User: What surface does this antibody Fv cover on its target, a DUF4878 domain-containing protein from Bacillales?

Target: MKKLFISFIGLIALLTGCNQGASSEDIANLAYEWEKANFDRDYEQQQKYIYEEGSYEAYKGDEKIDSGLKYGDIRYEIYFDERIERYYIFTDFKNPNGENSVEDNIVLRKKDEEWKVDTSESLDIVRKDISEKFAREACINCK

Starting Fv: VH: EVQLLESGGDLIQPGGSLRLSCAASGVILSKYPMSWVRQAPGKGLEWVSIIINPIGIIYADSVKGRFTISRDNSKNTLYLQMHSLRAEDTAVYYCARHNLRGTMDVWGKGTTVTVSS VL: DIVMTQSPSFLSASVGDRVTITCRASQGIENYLAWYQQKPGKAPKLLIQAASTLQSGVPSRFSGSGSGTEFTLTISSLQPEDFATYYCQQYYSTPLTFGQGTKVEIK

This is the structural model for those sequences.
């Protein structure tokens, strides 16, 4: 059991029968990795996180950058829809390259025992609708 | 139905400043890469700038340092702030939404900028 | 910058003709090539993405092919509504660049 959990580094623990508690930090880290890949213009990294191949393109030939975006710079609101096994994450942070604020929506959907970003569903969710339907599972970096 | 509507085009003297707006309906602009594309009279299309998740702002060399692309999410509106305008900036300016696969699948009707004395 | 060169710059054709337009990239762009149609006084319209994938609602007489540096747009049987200017555009890297356009006129 411990051996299986270690082999699943960064994945939601399977044997707890619940993907809450310990999984909230893992889910926020996935959201961070996705945001970091986007702000870095890192096409290869983006492709590792998407649910459907070809559903999100950064310009493949562009030179990637280091945006400087850090996990601790982002406020994460996390909701879980257990009926259809979806995480809904709302991120709020200062643009690492400017003075404006960023608000983003991320839907995670399970594929091959991994959580992946469903870019299409991410376009469809609205924070107000989700927060009124579901109890907030976690709020990370929420001051 | 997704619609983009540009405004703010005008006749202006060289060295002047102008701000173009692109109001969107039927789509949340902040979720898509957005471009400005221009077309001088009788000429082809020229990409001007793109904004991707606010951090992916890229300009054509011909406008870099003079133009600023921005987005106001509360108004669902894209902007192009233009400074130090030149005669060669005379064009119809289109805003365009990129789909997530990278191509411009929705275009506005355009707004005309004329830079002359 | 990736320079896109279209050939021909203009052509005259009759309704029913097979029309072929070529687009050459100054470096490899894989299949990151789009085709747009523009009618006078109108905004461009996306026809084809990924070199060969037709957009929803685009008639099947339009087809695209190619990869790397050479691409073609073919109209198998030209219709009256197809008289327009056609642009190729690479989206492999920024700055995004268009070909100079090909104007298709009635003969």
């Amino acid at each position: 059991m411990k051996k299986l959990f270690i082999s699943f580094i960064g994945l939601i623990a399977l044997l707890t029968g619940c993907n809450q508690g310990a999984s909230s930090e893992d889910i926020a880290n996935l959201a961070y990795e996705w945001e970091k890949a986007n702000f870095d213009r890192d096409y290869e990294q983006q492709q590792k996180y998407i649910y459907e191949e070809g559903s999100y393109e950064a310009y493949k030939g562009d030179e990637k950058i280091d945006s400087g975006l850090k996990y601790g710079d982002i406020r994460y609101e996390i909701y879980f829809d257990e009926r259809i096994e979806r995480y809904y994450i709302f991120t709020d942070f200062k643009n690492p390259n400017g003075e404006n604020s960023v608000e983003d929506n991320i839907v995670l959907r399970k594929k091959d025992e991994e959580w992946k970003v469903d870019t299409s569903e991410s376009l469809d969710i609205v924070r107000k609708d989700i927060s009124e339907k579901f109890a907030r599972e976690a709020c990370i970096n929420c001051k | 139905e997704v619609q983009l509507l540009e405004s703010g085009g005008d006749l202006i003297q060289p060295g002047g400043s102008l701000r173009l707006s692109c109001a969107a309906s039927g789509v949340i602009l902040s979720k898509y890469p957005m471009s400005w594309v221009r077309q001088a009279p009788g000429k082809g299309l020229e990409w001007v700038s793109i904004i991707i998740n606010p951090i992916g702002i890229i300009y054509a060399d011909s406008v870099k340092g003079r133009f600023t692309i921005s987005r106001d999410n509360s108004k669902n509106t894209l902007y192009l702030q233009m400074h130090s305008l030149r005669a060669e900036d005379t064009a119809v300016y289109y805003c365009a939404r990129h789909n997530l696969r990278g191509t411009m699948d929705v275009w506005g009707k355009g707004t005309t900028v004329t830079v002359s004395s | 910058d990736i320079v896109m060169t279209q050939s021909p710059s203009f052509l005259s054709a009759s309704v029913g003709d097979r029309v072929t337009i070529t687009c050459r990239a100054s470096q490899g762009i894989e299949n990151y090539l789009a085709w747009y149609q523009q009618k006078p006084g109108k905004a461009p319209k996306l026809l084809i993405q990924a070199a060969s994938t037709l957009q929803s609602g685009v008639p099947s007489r339009f087809s695209g092919s190619g990869s790397g540096t050479e691409f073609t747009l073919t109209i198998s049987s030209l219709q009256p509504e197809d008289f327009a200017t056609y642009y190729c555009q690479q989206y492999y890297s920024t700055p995004l660049t268009f070909g100079q356009g090909t104007k298709v006129e009635i003969k």

Advisor: With each chain numbered sequentially, it covers a target loop from Glu52 to Asp62, plus patches around Phe39, Arg41 and Leu123. All structures here are modelled, and the outcomes are predicted from them rather than measured.

User: What does light-chain T94S do?

Advisor: Thr94 touches target Tyr59 and Asp62 and hydrogen-bonds to the latter. The mutant ranks level with the starting design, which remains the incumbent, or best so far. Serine keeps the bonds to Asp62, although the packing goes, as does heavy-chain His98's hydrogen bond to target Tyr59. The methyl group seems dispensable.

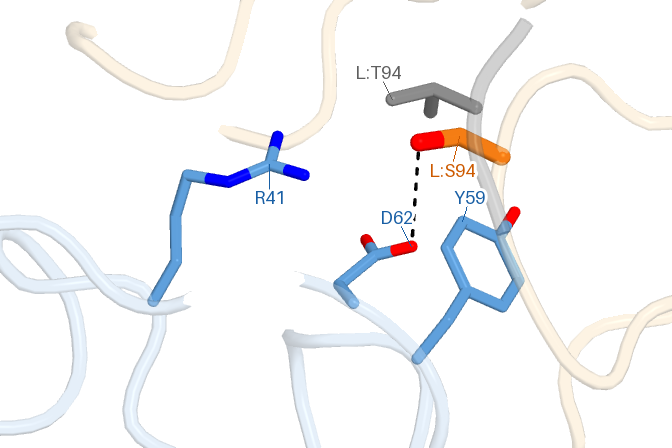
Light-chain T94S, with the old side chain gray, the new one orange, and target Arg41, Tyr59 and Asp62 blue. In every panel, a dashed line is a polar contact in that particular model; the text goes by what most predictions agree on, which may be fewer bonds.

User: And heavy-chain I58A?

Advisor: Ile58 rests against target Arg41. The ranking hardly moves, so isoleucine stays. Alanine only grazes Arg41, and heavy-chain Lys31 loses its hydrogen bond to target Ser122, suggesting that neither contact matters much.

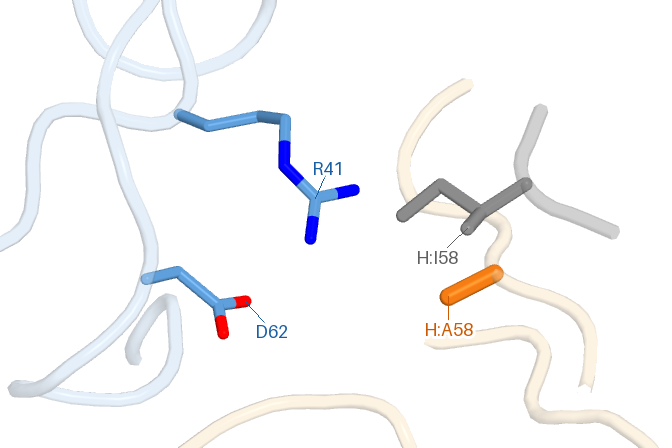
Heavy-chain I58A beside target Arg41 and Asp62.

User: What about heavy-chain K31M?

Advisor: Lys31 lies against target Asn105 and Leu123 and hydrogen-bonds to the backbone of Ser122 and Leu123. This round is a tie, and lysine is kept. Methionine preserves the packing without the bonds, which may gain little over bonding to water.

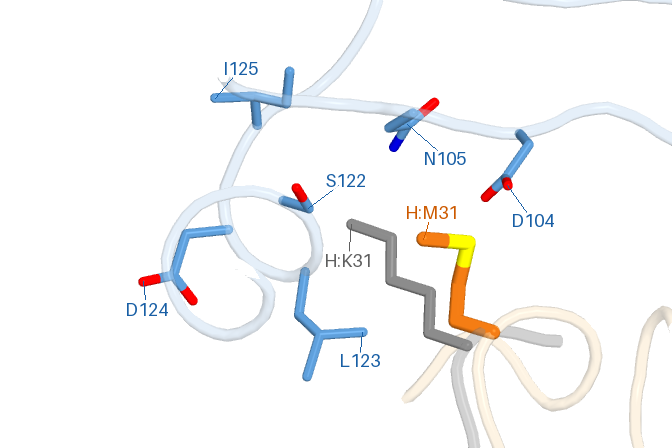
Heavy-chain K31M near target Asn105, Ser122 and Leu123.

User: How does light-chain E30R fare?

Advisor: Glu30, in CDR-L1, forms a salt bridge with target Lys60. The mutant scores far below the incumbent and is dropped. Arginine cannot be placed reliably, so its contacts are unknown, but repulsion between positive charges is a plausible cause.

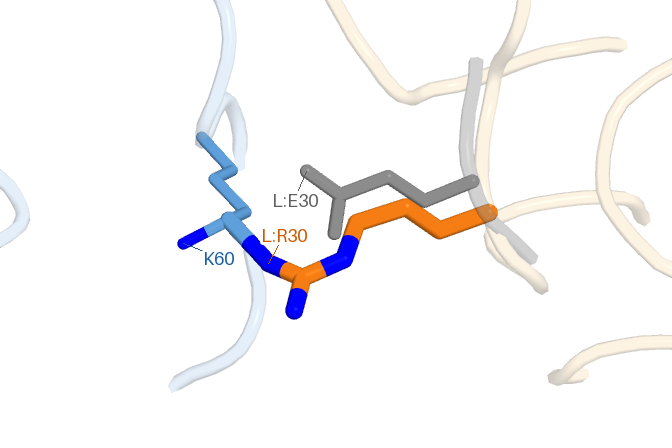
Light-chain E30R with target Lys60.

User: What happens with light-chain S93L?

Advisor: Ser93, in CDR-L3, touches target Gly61. The mutation is expected to help, and this design becomes the incumbent. Leucine reaches target Asp62 as well as Gly61, so the gain probably comes from covering more of the loop.

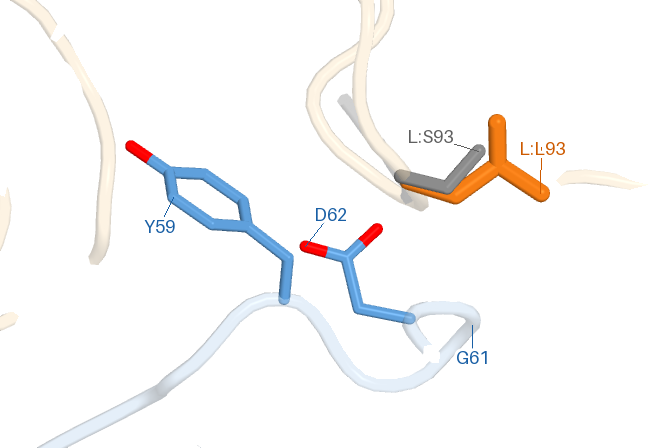
Light-chain S93L beside target Tyr59, Gly61 and Asp62.

User: And light-chain Y32E?

Advisor: This tyrosine hydrogen-bonds to target Tyr43 and leans on Lys60. The modelled interaction gets weaker, so tyrosine stays. Glutamate finds no lasting contact. Although its charge might suit a lysine, it apparently cannot replace the ring's reach and surface.

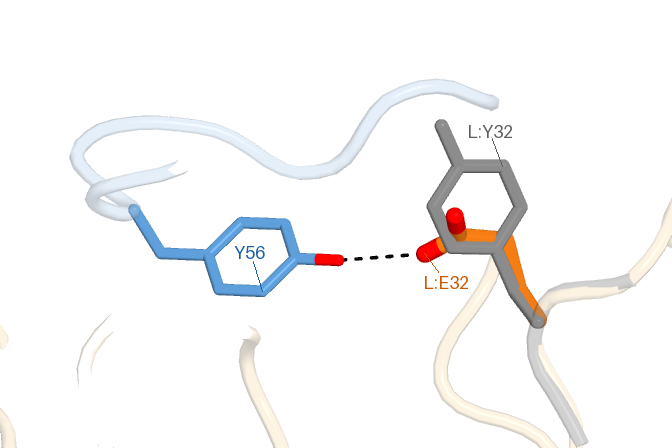
Light-chain Y32E near target Tyr56, with the old binder laid onto the new pose.

User: What does light-chain E30Y do?

Advisor: Glu30 still lies against target Lys60 and pairs with its charge. Tyrosine ranks worse and is not adopted. It touches Lys60 but cannot form the salt bridge, which, together with the arginine result, suggests that negative charge matters here.

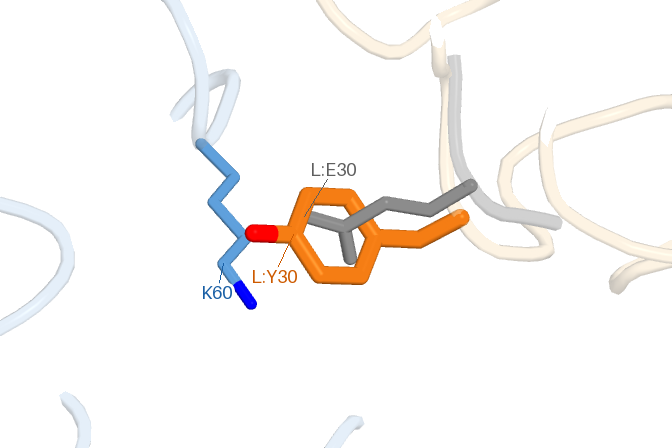
Light-chain E30Y with target Lys60.

User: How about heavy-chain P54L?

Advisor: In the incumbent, Pro54 of CDR-H2 meets target Phe39 and Val102. The two designs score about alike, so proline remains. Leucine contacts target Asn38 instead, perhaps trading one small patch for a comparable one.

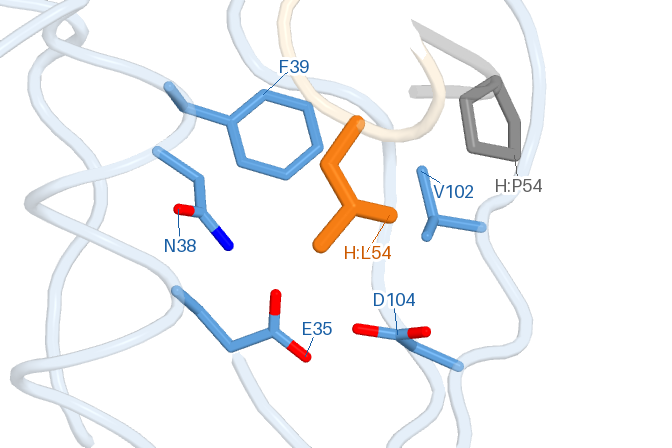
Heavy-chain P54L near target Asn38, Phe39 and Val102, with the old binder laid onto the new pose.

User: And heavy-chain G56D?

Advisor: Gly56, also in CDR-H2, has no consistent contact with the target. The mutant scores far above the incumbent and replaces it, carrying light-chain Leu93 along. Aspartate settles against target Arg41 and forms a salt bridge. Hydrogen bonds also appear from heavy-chain Lys31 to the target Ile125 backbone, and between the heavy-chain Pro54 backbone and target Asn100. The charge pair is the likeliest cause, possibly aided by these adjustments.

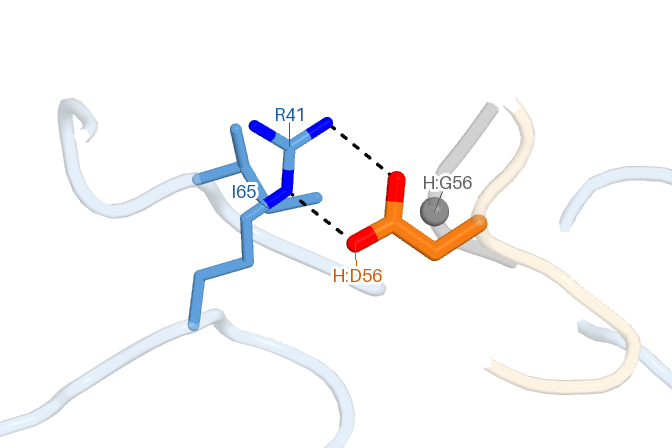
Heavy-chain G56D beside target Arg41 and Ile65.

User: What comes of heavy-chain L100I?

Advisor: Leu100, in CDR-H3, nestles among target Tyr56, Thr119 and Leu123, while its backbone hydrogen-bonds to that of Glu57. The swap is expected to hurt, and leucine is retained. Isoleucine loses those contacts and touches target Ser55 instead. Branching closer to the backbone probably fits this site poorly.

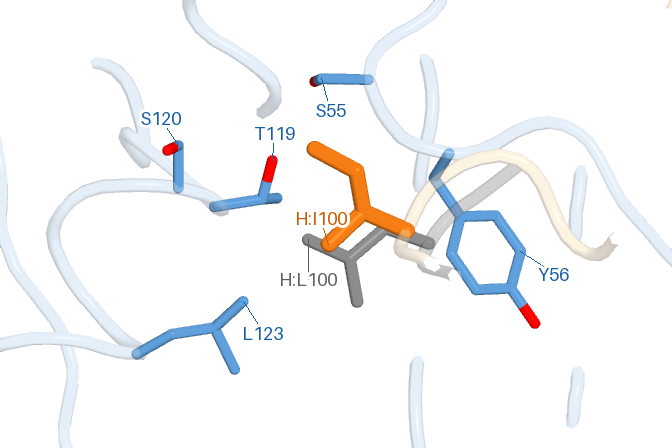
Heavy-chain L100I among target Ser55, Tyr56, Thr119 and Leu123.

User: And heavy-chain L100E?

Advisor: The same leucine starts between target Tyr56, Thr119 and Leu123. Glutamate scores below it and is set aside. The backbone bond to target Glu57 survives, but the packing does not. Both rounds point to a need for leucine's shape as well as its nonpolar character.

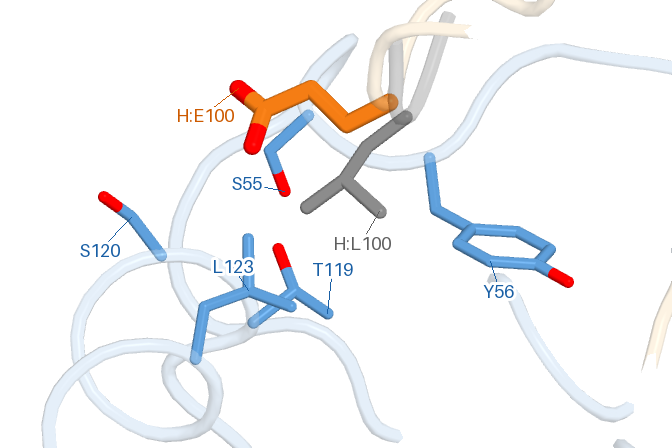
Heavy-chain L100E among target Ser55, Tyr56, Thr119 and Leu123.

User: What about heavy-chain Y32F?

Advisor: This CDR-H1 tyrosine sits against target Leu123. The mutant ranks worse, leaving the incumbent in place. Phenylalanine keeps that contact, while heavy-chain Ile55 gains one with target Pro96 and heavy-chain Pro54 loses its bond to target Asn100. These shifts do not clearly explain why the hydroxyl matters.

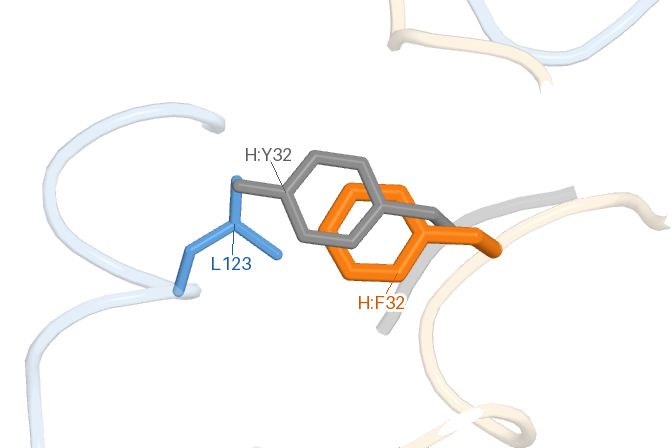
Heavy-chain Y32F with target Leu123.

User: How does heavy-chain R101Y fare?

Advisor: Arg101, in CDR-H3, hydrogen-bonds to the backbone of target Gly54. The modelled interaction gets much weaker, so arginine stays. Tyrosine touches Gly54 without bonding to it, and heavy-chain Asn53, Pro54 and Ile55 lose their respective contacts with target Phe39, Asn100 and Asn95. The ring may shift how the heavy chain sits. Charge could contribute too, though Arg101's salt bridge to target Glu52 in the starting model is absent from the incumbent.

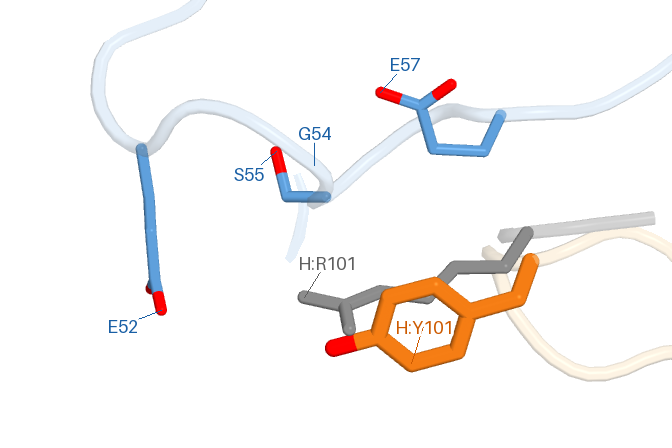
Heavy-chain R101Y near target Glu52, Gly54, Ser55 and Glu57.

User: And light-chain L93V?

Advisor: Leu93 covers target Gly61 and Asp62. The ranking is essentially unchanged, and leucine is kept. Valine touches the same residues, so a smaller nonpolar side chain appears sufficient.

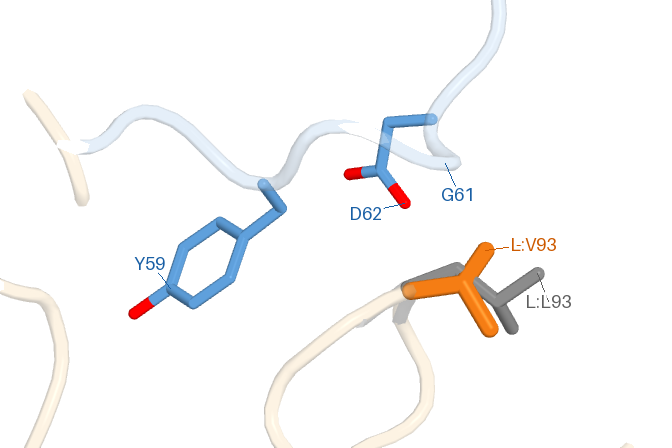
Light-chain L93V beside target Tyr59, Gly61 and Asp62.

User: Which design comes out best overall?

Advisor: The one with light-chain S93L and heavy-chain G56D ranks far better than the start, with moderate confidence in its predicted interface.

Final Fv: VH: EVQLLESGGDLIQPGGSLRLSCAASGVILSKYPMSWVRQAPGKGLEWVSIIINPIDIIYADSVKGRFTISRDNSKNTLYLQMHSLRAEDTAVYYCARHNLRGTMDVWGKGTTVTVSS VL: DIVMTQSPSFLSASVGDRVTITCRASQGIENYLAWYQQKPGKAPKLLIQAASTLQSGVPSRFSGSGSGTEFTLTISSLQPEDFATYYCQQYYLTPLTFGQGTKVEIK

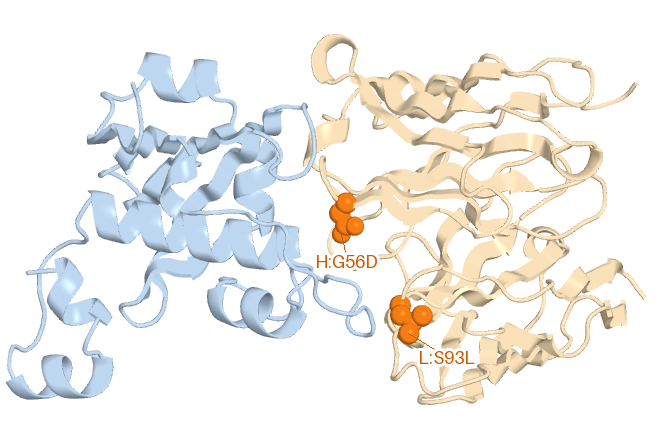
The final complex, with the target pale blue, the binder pale orange, and light-chain S93L and heavy-chain G56D as orange spheres.

User: What does this target want from a binder?

Advisor: The predictions favor acidic side chains facing its basic ones: heavy-chain Asp56 at target Arg41, and light-chain Glu30 at target Lys60. They also favor heavy-chain Leu100 for its nonpolar fit, heavy-chain Arg101 for bonding to the target backbone, tyrosine at position 32 of both chains, and leucine or valine at light-chain 93. Target Tyr59 is surrounded by heavy-chain Ile50 and Ile52 and light-chain Tyr91 and Leu96, although no mutation tests those positions.

Heavy-chain 31, 54 and 58 and light-chain 94 tolerate the substitutions tried, without gain. The changes predicted to be worth avoiding are removing or reversing the charge at light-chain 30, reshaping or charging heavy-chain 100, and putting tyrosine at heavy-chain 101. Even swaps as conservative as heavy-chain L100I and Y32F are expected to hurt.